An isoleucine on a strand of the target, a DUF4279 domain-containing protein from an unclassified Pedobacter, offered a hydrophobic spot where two loops of a nanobody binder met.

Target sequence: MIEKQNEFGCTLIIDTEEENPRIVTDLTGILSSECLIKGENKVKFKSKDAIPGQFNLYNLWILKVDNRQFPKGYLNSSIELMLDLLDDKKDEMLGVLKRFPKNHLVCHGYFYEVNPYFLFDKKLIERLNYYHIDVEFDIYCLPSIGDLG

Starting nanobody: QVQLQESGGGLVQAGGSLRLSCTVSGRPLGFGGMGWFRQAAGKGREFVAAMGRIGGRTYHTDSVKGRFTISKDSAKNTMYLQMNSLKPEDTAVYYCAHSDLFWPTTNEEDYPNWGQGTQVTVSS

The predicted pose of the binder on its target:
């Protein structure tokens, strides 16, 4: 019998506006999980005409952290892991975040049968404050999987 | 497995309004975004509007900008498309779609889950 596990993670999204999103990696050395290049269309066509509205809308640099391997972890654990990745190049990353102010740090999760627990201690708050970034929470408390199926 | 059910379609006179609903079941809206597409008779399916989960980002195709507004009610697990100032060229089957992406996307391939569609007919 497999025990249900909470799923949660943290995603940093940087909109590089008119710049190629690889500039974030170029400036920081931090590899993205994914880059989206504005205007790219992934669907190949036999004609020269692209289908309108079927291409990327933004230049996005995306870094994802999740803790699917941590069945007893807390949501703040994913934020701390994200900050550990950023802190290796913290001055360069702060510069990037100032240069590209349309950025989001999203903490997301599915919690089963219990309410989520959060602890943002003074140290974690100080680390976040260094980067001048907002933290968004997108949390779902779900019934047992059997209730949905 | 995500299931989507559209409602709110119907017949309306030009200049009128409708609100479409898309209820998501089987999984919450989750980590993803939602989109509306439409298909007029004899034409390919086209993008109408999308919303991602982050930062309140939305995108509307140019032909509906200012007339249609996408929104959601997370407590009801429902997305809406408010359609105002309807025109006969808005006549189509409207489909809702769900993606695990946080940002809005216009690409059909980014949406693995689709509803069955609801007919909107705008008469002159």
């Amino acid at each position: 019998m497999i025990e249900k596990q909470n799923e949660f993670g943290c995603t940093l999204i940087i909109d590089t506006e008119e710049e190629n999103p690889r500039i974030v990696t170029d400036l920081t050395g931090i590899l993205s999980s994914e880059c989206l290049i504005k205007g790219e269309n992934k669907v190949k066509f036999k004609s020269k005409d692209a289908i309108p509205g079927q291409f990327n809308l933004y230049n996005l640099w995306i870094l994802k952290v999740d803790n699917r391997q941590f069945p007893k972890g807390y949501l703040n654990s994913s934020i701390e892991l994200m900050l550990d990745l950023l802190d290796d190049k913290k001055d360069e990353m702060l510069g990037v975040l100032k240069r590209f102010p349309k950025n989001h740090l999203v903490c997301h999760g599915y919690f089963y049968e219990v309410n989520p627990y959060f602890l943002f201690d003074k140290k974690l708050i100080e680390r976040l404050n260094y980067y001048h970034i907002d933290v968004e929470f997108d949390i779902y408390c779900l019934p047992s999987i059997g209730d949905l199926g | 497995q995500v299931q989507l059910q559209e409602s709110g379609g119907g017949l309306v006179q030009a200049g009128g309004s409708l609100r479409l609903s898309c209820t998501v079941s089987g999984r919450p809206l989750g980590f993803g975004g939602m989109g509306w597409f439409r298909q007029a008779a004899g034409k390919g399916r086209e993008f109408v509007a999308a919303m991602g989960r982050i930062g309140g980002r939305t995108y509307h195709t140019d032909s509906v900008k200012g007339r249609f507004t996408i929104s959601k009610d997370s407590a009801k697990n429902t997305m809406y498309l408010q359609m105002n100032s309807l025109k006969p060229e808005d006549t189509a089957v409207y489909y809702c779609a769900h993606s695990d992406l946080f940002w809005p996307t216009t690409n059909e391939e980014d949406y693995p889950n689709w509803g069955q569609g609801t007919q909107v007919t705008v008469s002159s």

This residue, target Ile13, touched Ile54 in the binder's CDR2 loop and Phe102 and Trp103 in CDR3, while CDR1 lay against target Tyr110. The structures and binding effects described here, however plausible, were computed and not measured. Each step altered the working design, meaning the best sequence so far.

The first step combined Arg27Leu in CDR1 with Trp103Val in CDR3, and the variant was expected to bind more weakly than the starting design. Binder Arg27 had hydrogen-bonded to target Tyr110, and Trp103 had covered target Ile13, Leu36, Leu60 and Ile62. The variant could not be placed reliably, and the loss could not be assigned to either substitution alone.

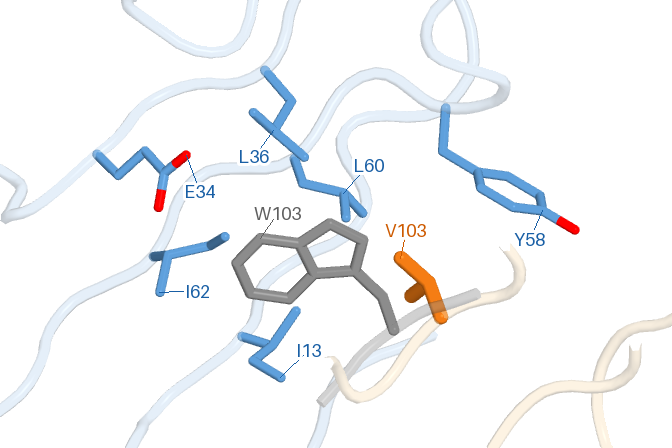
Trp103Val, with the old side chain in gray, the new in orange, and target residues including Ile13, Leu36, Leu60 and Ile62 in blue. These views use one predicted model apiece and draw its polar contacts as dashes; only those that persist from model to model count as bonds in the text.

Following Glu108Leu in CDR3, the complex showed essentially unchanged predicted binding. The glutamate had only grazed target Gln54, whereas leucine rested against Ile51 and Gln54 and made a backbone hydrogen bond to the latter. Binder Pro28, however, lost contact with target Tyr110 and Leu142, perhaps cancelling the gain. The substitution was not kept.

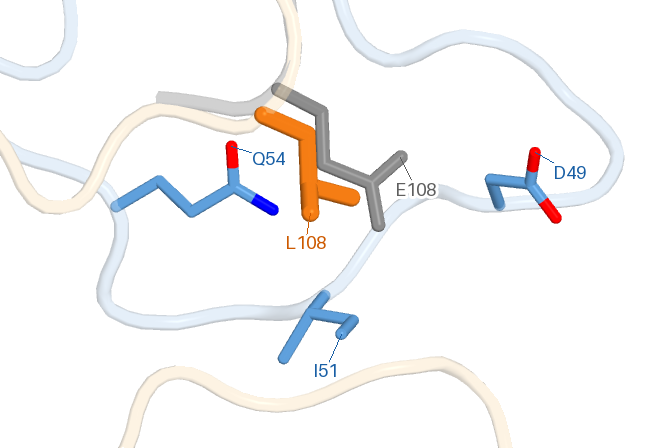
Glu108Leu beside target Asp49, Ile51 and Gln54.

There was reason to expect that Phe102Ser with Thr106Gln, both in CDR3, made binding weaker. Binder Phe102 had lain against target Thr11, Ile13 and His108, while Thr106 had hydrogen-bonded to the backbone of target Gly53 and Phe55 and touched Leu57. No dependable pose emerged. Removing the ring, lengthening the hydrogen-bonding side chain, or both could have been responsible.

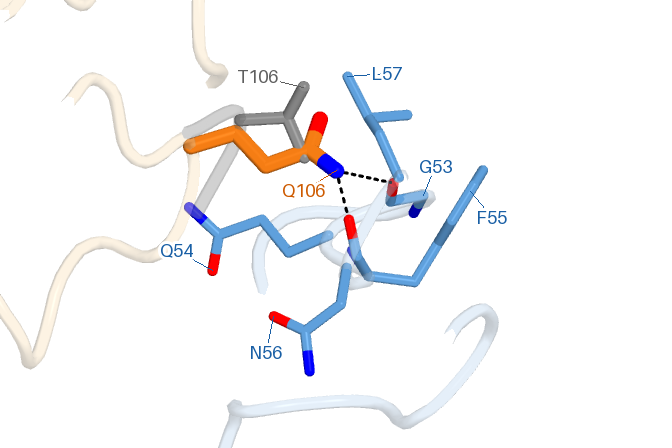
Thr106Gln at the target loop from Gly53 to Leu57.

Relative to the working design, Trp103Asp was predicted to disfavor complex formation. It put a short, charged side chain where a broad indole had met target Ile13, Leu36, Leu60 and Ile62. The new contacts were uncertain, but such a nonpolar patch would probably offer a carboxylate little in exchange for the water it must shed.

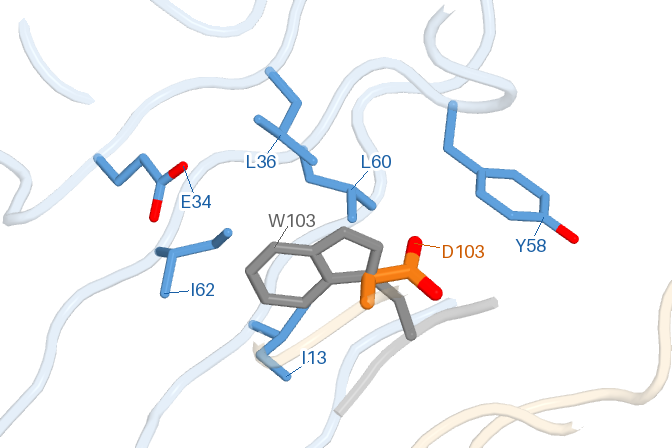
Trp103Asp, laid onto the earlier pose, with target Ile13, Leu36, Leu60 and Ile62.

For Pro104Phe in CDR3, the prediction was a setback. Proline had rested against target Tyr58, and the phenylalanine variant found no trustworthy placement. Because proline restricts the backbone, its replacement may have loosened the loop, or the larger ring may simply have lacked room.

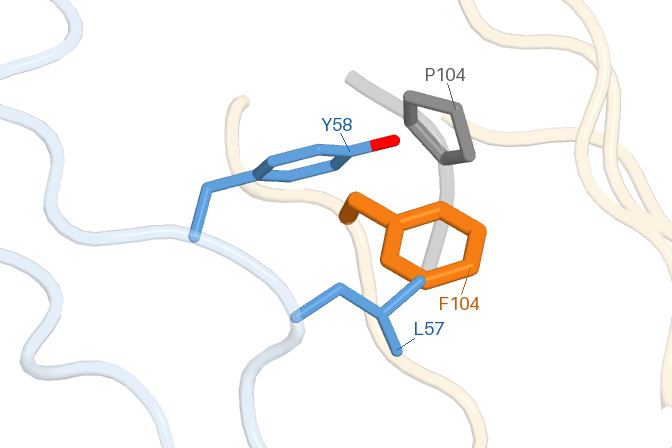
Pro104Phe, superimposed on the earlier pose, near target Leu57 and Tyr58.

In the Phe102Gln mutant, computed binding was diminished. The ring that had contacted target Thr11, Ile13 and His108 was gone, and the complex could not be modelled with confidence. Made alone, this substitution suggested that a flexible polar amide was a poor replacement for a flat aromatic surface.

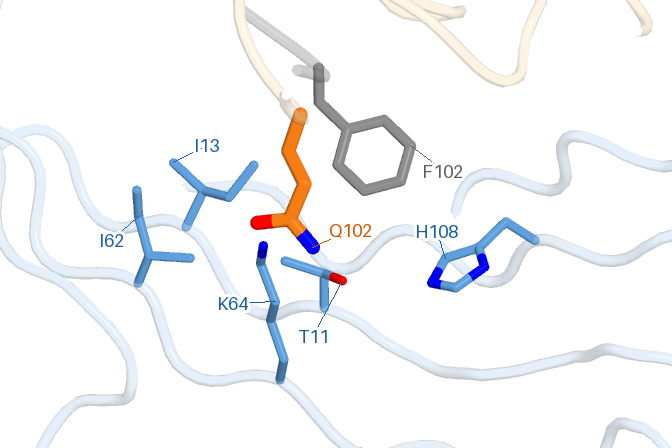
Phe102Gln, laid onto the earlier pose, with target Thr11, Ile13 and His108.

The Phe102Tyr variant was expected to bind more tightly than the working design. Tyrosine retained the contact with target Ile13, exchanged Thr11 and His108 for Val106, and hydrogen-bonded to Asp138. Keeping the ring while adding a hydroxyl apparently outweighed losses in CDR1, where Pro28 left target Tyr110 and Leu142, and Phe31 left target His108. Tyr102 was carried forward.

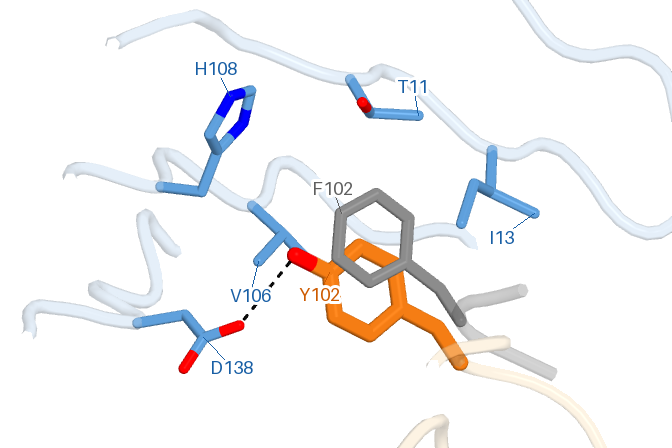
Phe102Tyr among target Ile13, Val106, His108 and Asp138.

Following Thr106Asp, predicted binding was severely impaired. Threonine had hydrogen-bonded to the backbone of target Gly53 and Phe55 while leaning on Leu57, and no reliable arrangement was found for its replacement. Aspartate has neither a hydroxyl donor nor a methyl group, so it plausibly suited neither role.

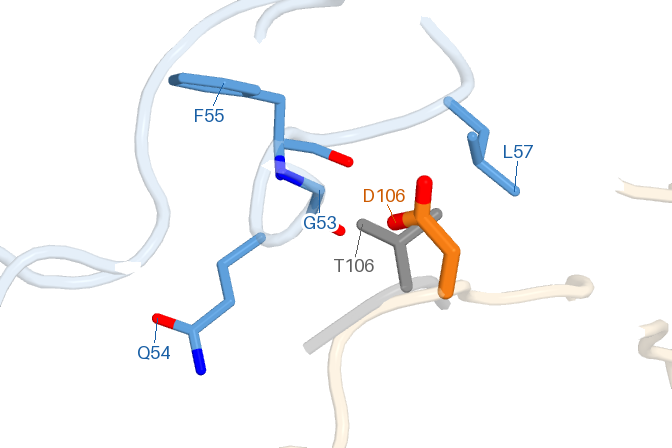
Thr106Asp beside target Gly53, Gln54, Phe55 and Leu57.

There was reason to expect that Trp103Pro made binding much weaker. The variant's position on the target was unresolved. Proline could hardly span the patch from target Ile13 to Leu60 that tryptophan had covered, and placing it directly before binder Pro104 may also have distorted CDR3.

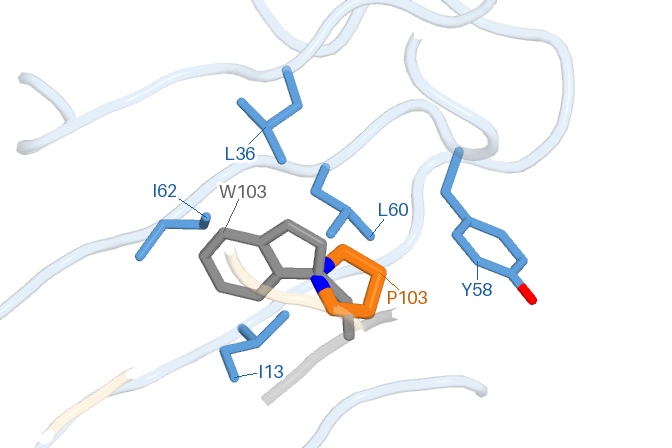
Trp103Pro with target Ile13, Leu36, Tyr58, Leu60 and Ile62.

Relative to the working design, Leu101Arg in CDR3 was predicted to favor complex formation. Leucine had made no consistent contact, whereas arginine formed a salt bridge with target Glu34, although it also approached the like charge of Lys64. Farther along the binder loop, Asn107 met target Lys42, Glu108 met target Gln54, and Glu109 formed a salt bridge with Lys42. These gains seemed to outweigh the contacts that binder Phe31, Ile54 and Arg57 lost with target Asp138, Ile13 and Tyr58, respectively. Arg101 joined the working design.

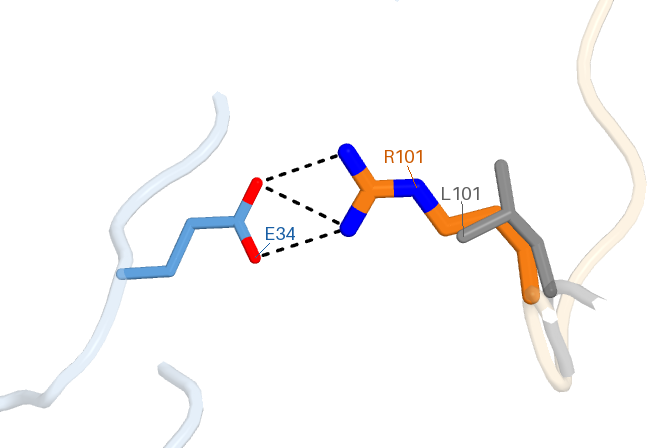
Leu101Arg and target Glu34.

For Tyr102Asp, the prediction was a large setback. Tyrosine had lain against target Ile13 and Val106, but aspartate held no lasting contact. Binder Glu109 also lost its salt bridge to target Lys42, and Arg101 no longer sat near target Lys64. Loss of the ring was a likely cause, possibly compounded by repulsion from target Asp138.

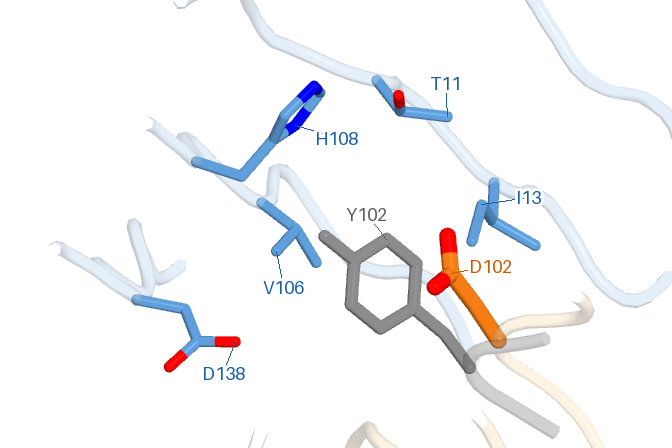
Tyr102Asp among target Ile13, Val106 and Asp138.

In the mutant carrying Phe31Asp in CDR1 and Glu109Val in CDR3, computed binding was greatly diminished. Phenylalanine had only brushed target Tyr140, whereas aspartate touched and hydrogen-bonded to both Tyr110 and Tyr140, the latter by a backbone bond. Valine gave up the salt bridge to target Lys42 and found no other partner. The lost ion pair or the cost of partly burying aspartate might explain why new contacts brought no benefit, but the step did not separate them.

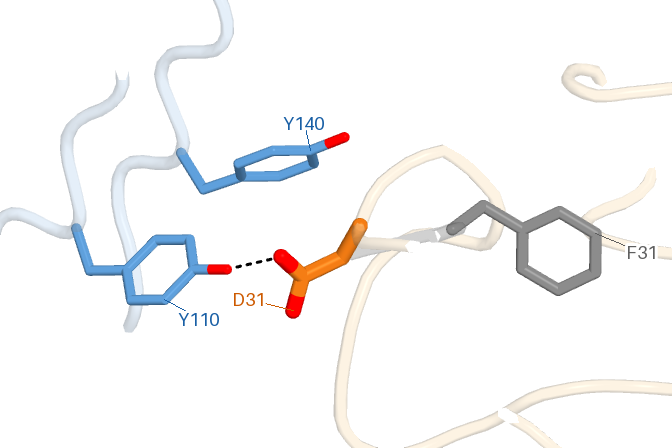
Phe31Asp beside target Tyr110 and Tyr140.

With Tyr102Asn and Thr106Ile together, the nanobody was expected to bind far more weakly than the working design. One substitution removed the ring lying on target Ile13 and Val106, and the other removed the hydroxyl facing the backbone of target Gly53 and Phe55. Either could have mattered, and the model gave no credible geometry for the variant.

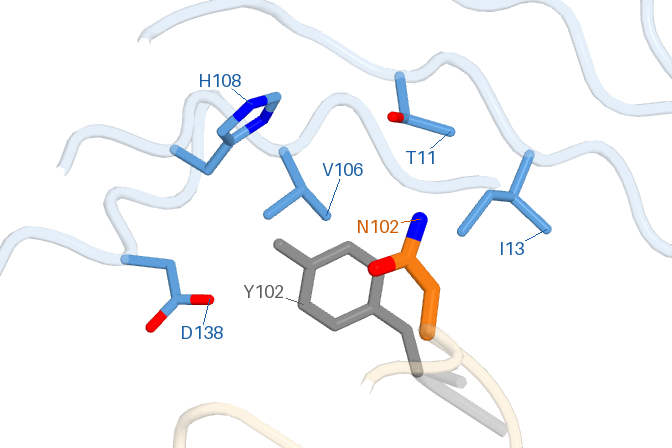
Tyr102Asn, superimposed on the earlier pose, with target Ile13, Val106 and Asp138.

Following Pro28Met in CDR1 and Trp103Val in CDR3, the complex showed about the same predicted binding. Valine kept contact with target Tyr58 and Leu60 but lost Ile13, Leu36 and Ile62. Methionine reached target Tyr110 and Tyr140, where proline had touched Leu142. Binder Arg57 also regained target Tyr58, while Asn107 lost target Lys42. A smaller hydrophobic residue at binder position 103 was thus tolerated in this setting, perhaps through compensation elsewhere. Neither substitution was retained.

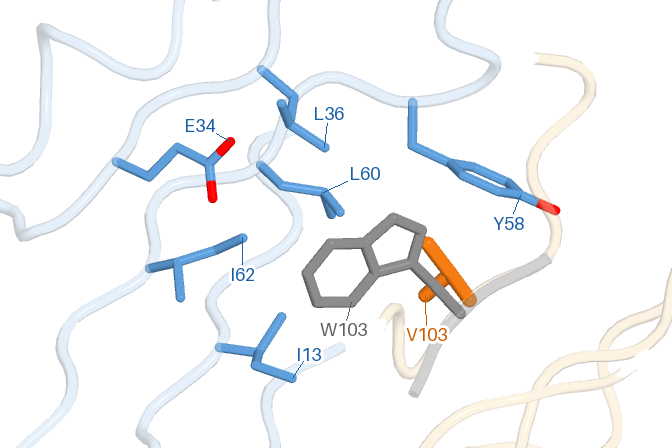
Trp103Val with target Ile13, Leu36, Tyr58, Leu60 and Ile62.

There was reason to expect that Pro28Ser in CDR1 with Gly55Phe in CDR2 made binding stronger. Serine gave up proline's contact with target Leu142 and scarcely reached Tyr140. Glycine had only skimmed target His104, but phenylalanine spread across Ile13, His104, Val106 and Glu136. Binder Arg57 and Tyr102 gained packing against target Tyr58 and Asp138, respectively, while Ile54 lost target His104. The added ring offered a plausible explanation, although neither substitution was tested alone. Both were kept.

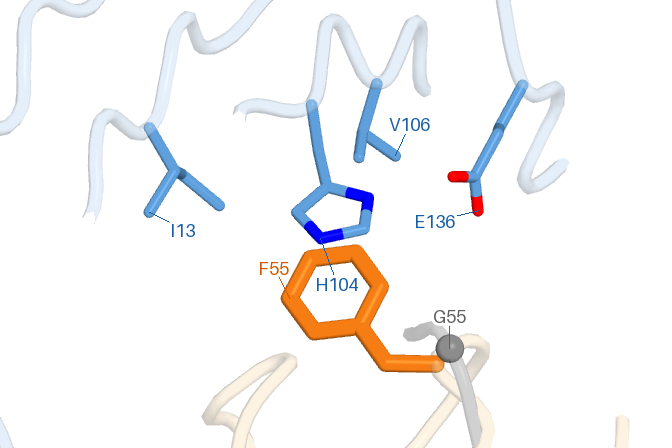
Gly55Phe among target Ile13, His104, Val106 and Glu136.

The best design overall carried Pro28Ser, Gly55Phe, Leu101Arg and Phe102Tyr. It was predicted to bind far better than the starting nanobody, with moderate confidence in the modelled interface.

Final sequence: QVQLQESGGGLVQAGGSLRLSCTVSGRSLGFGGMGWFRQAAGKGREFVAAMGRIFGRTYHTDSVKGRFTISKDSAKNTMYLQMNSLKPEDTAVYYCAHSDRYWPTTNEEDYPNWGQGTQVTVSS

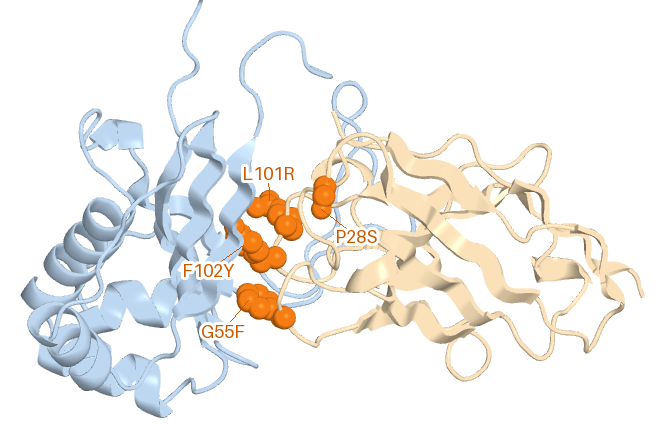
The whole final complex, with the target in pale blue, the binder in pale orange, and side chains that differ from the start as orange spheres.

Taken together, the predictions favored a binder that covered the strand surface around target Ile13 and Val106 with aromatic side chains. At binder position 102 they preferred tyrosine, whose hydroxyl could also reach target Asp138. Phenylalanine at binder position 55, introduced with Ser28, extended this cover, and Trp103 lay across the adjoining hydrophobic patch. The target loop from Gly53 to Tyr58 was best served by binder Pro104 and by the small hydrogen-bond donor Thr106.

Around this center, the models favored complementary charges, pairing binder Arg53, Arg57, Arg101 and Glu109 with target Asp138, Asp15, Glu34 and Lys42, respectively, although the first two were never varied. They argued against nonaromatic polar residues at binder position 102, aspartate or proline at 103, phenylalanine at 104, aspartate at 106, and the combination of Asp31 with Val109.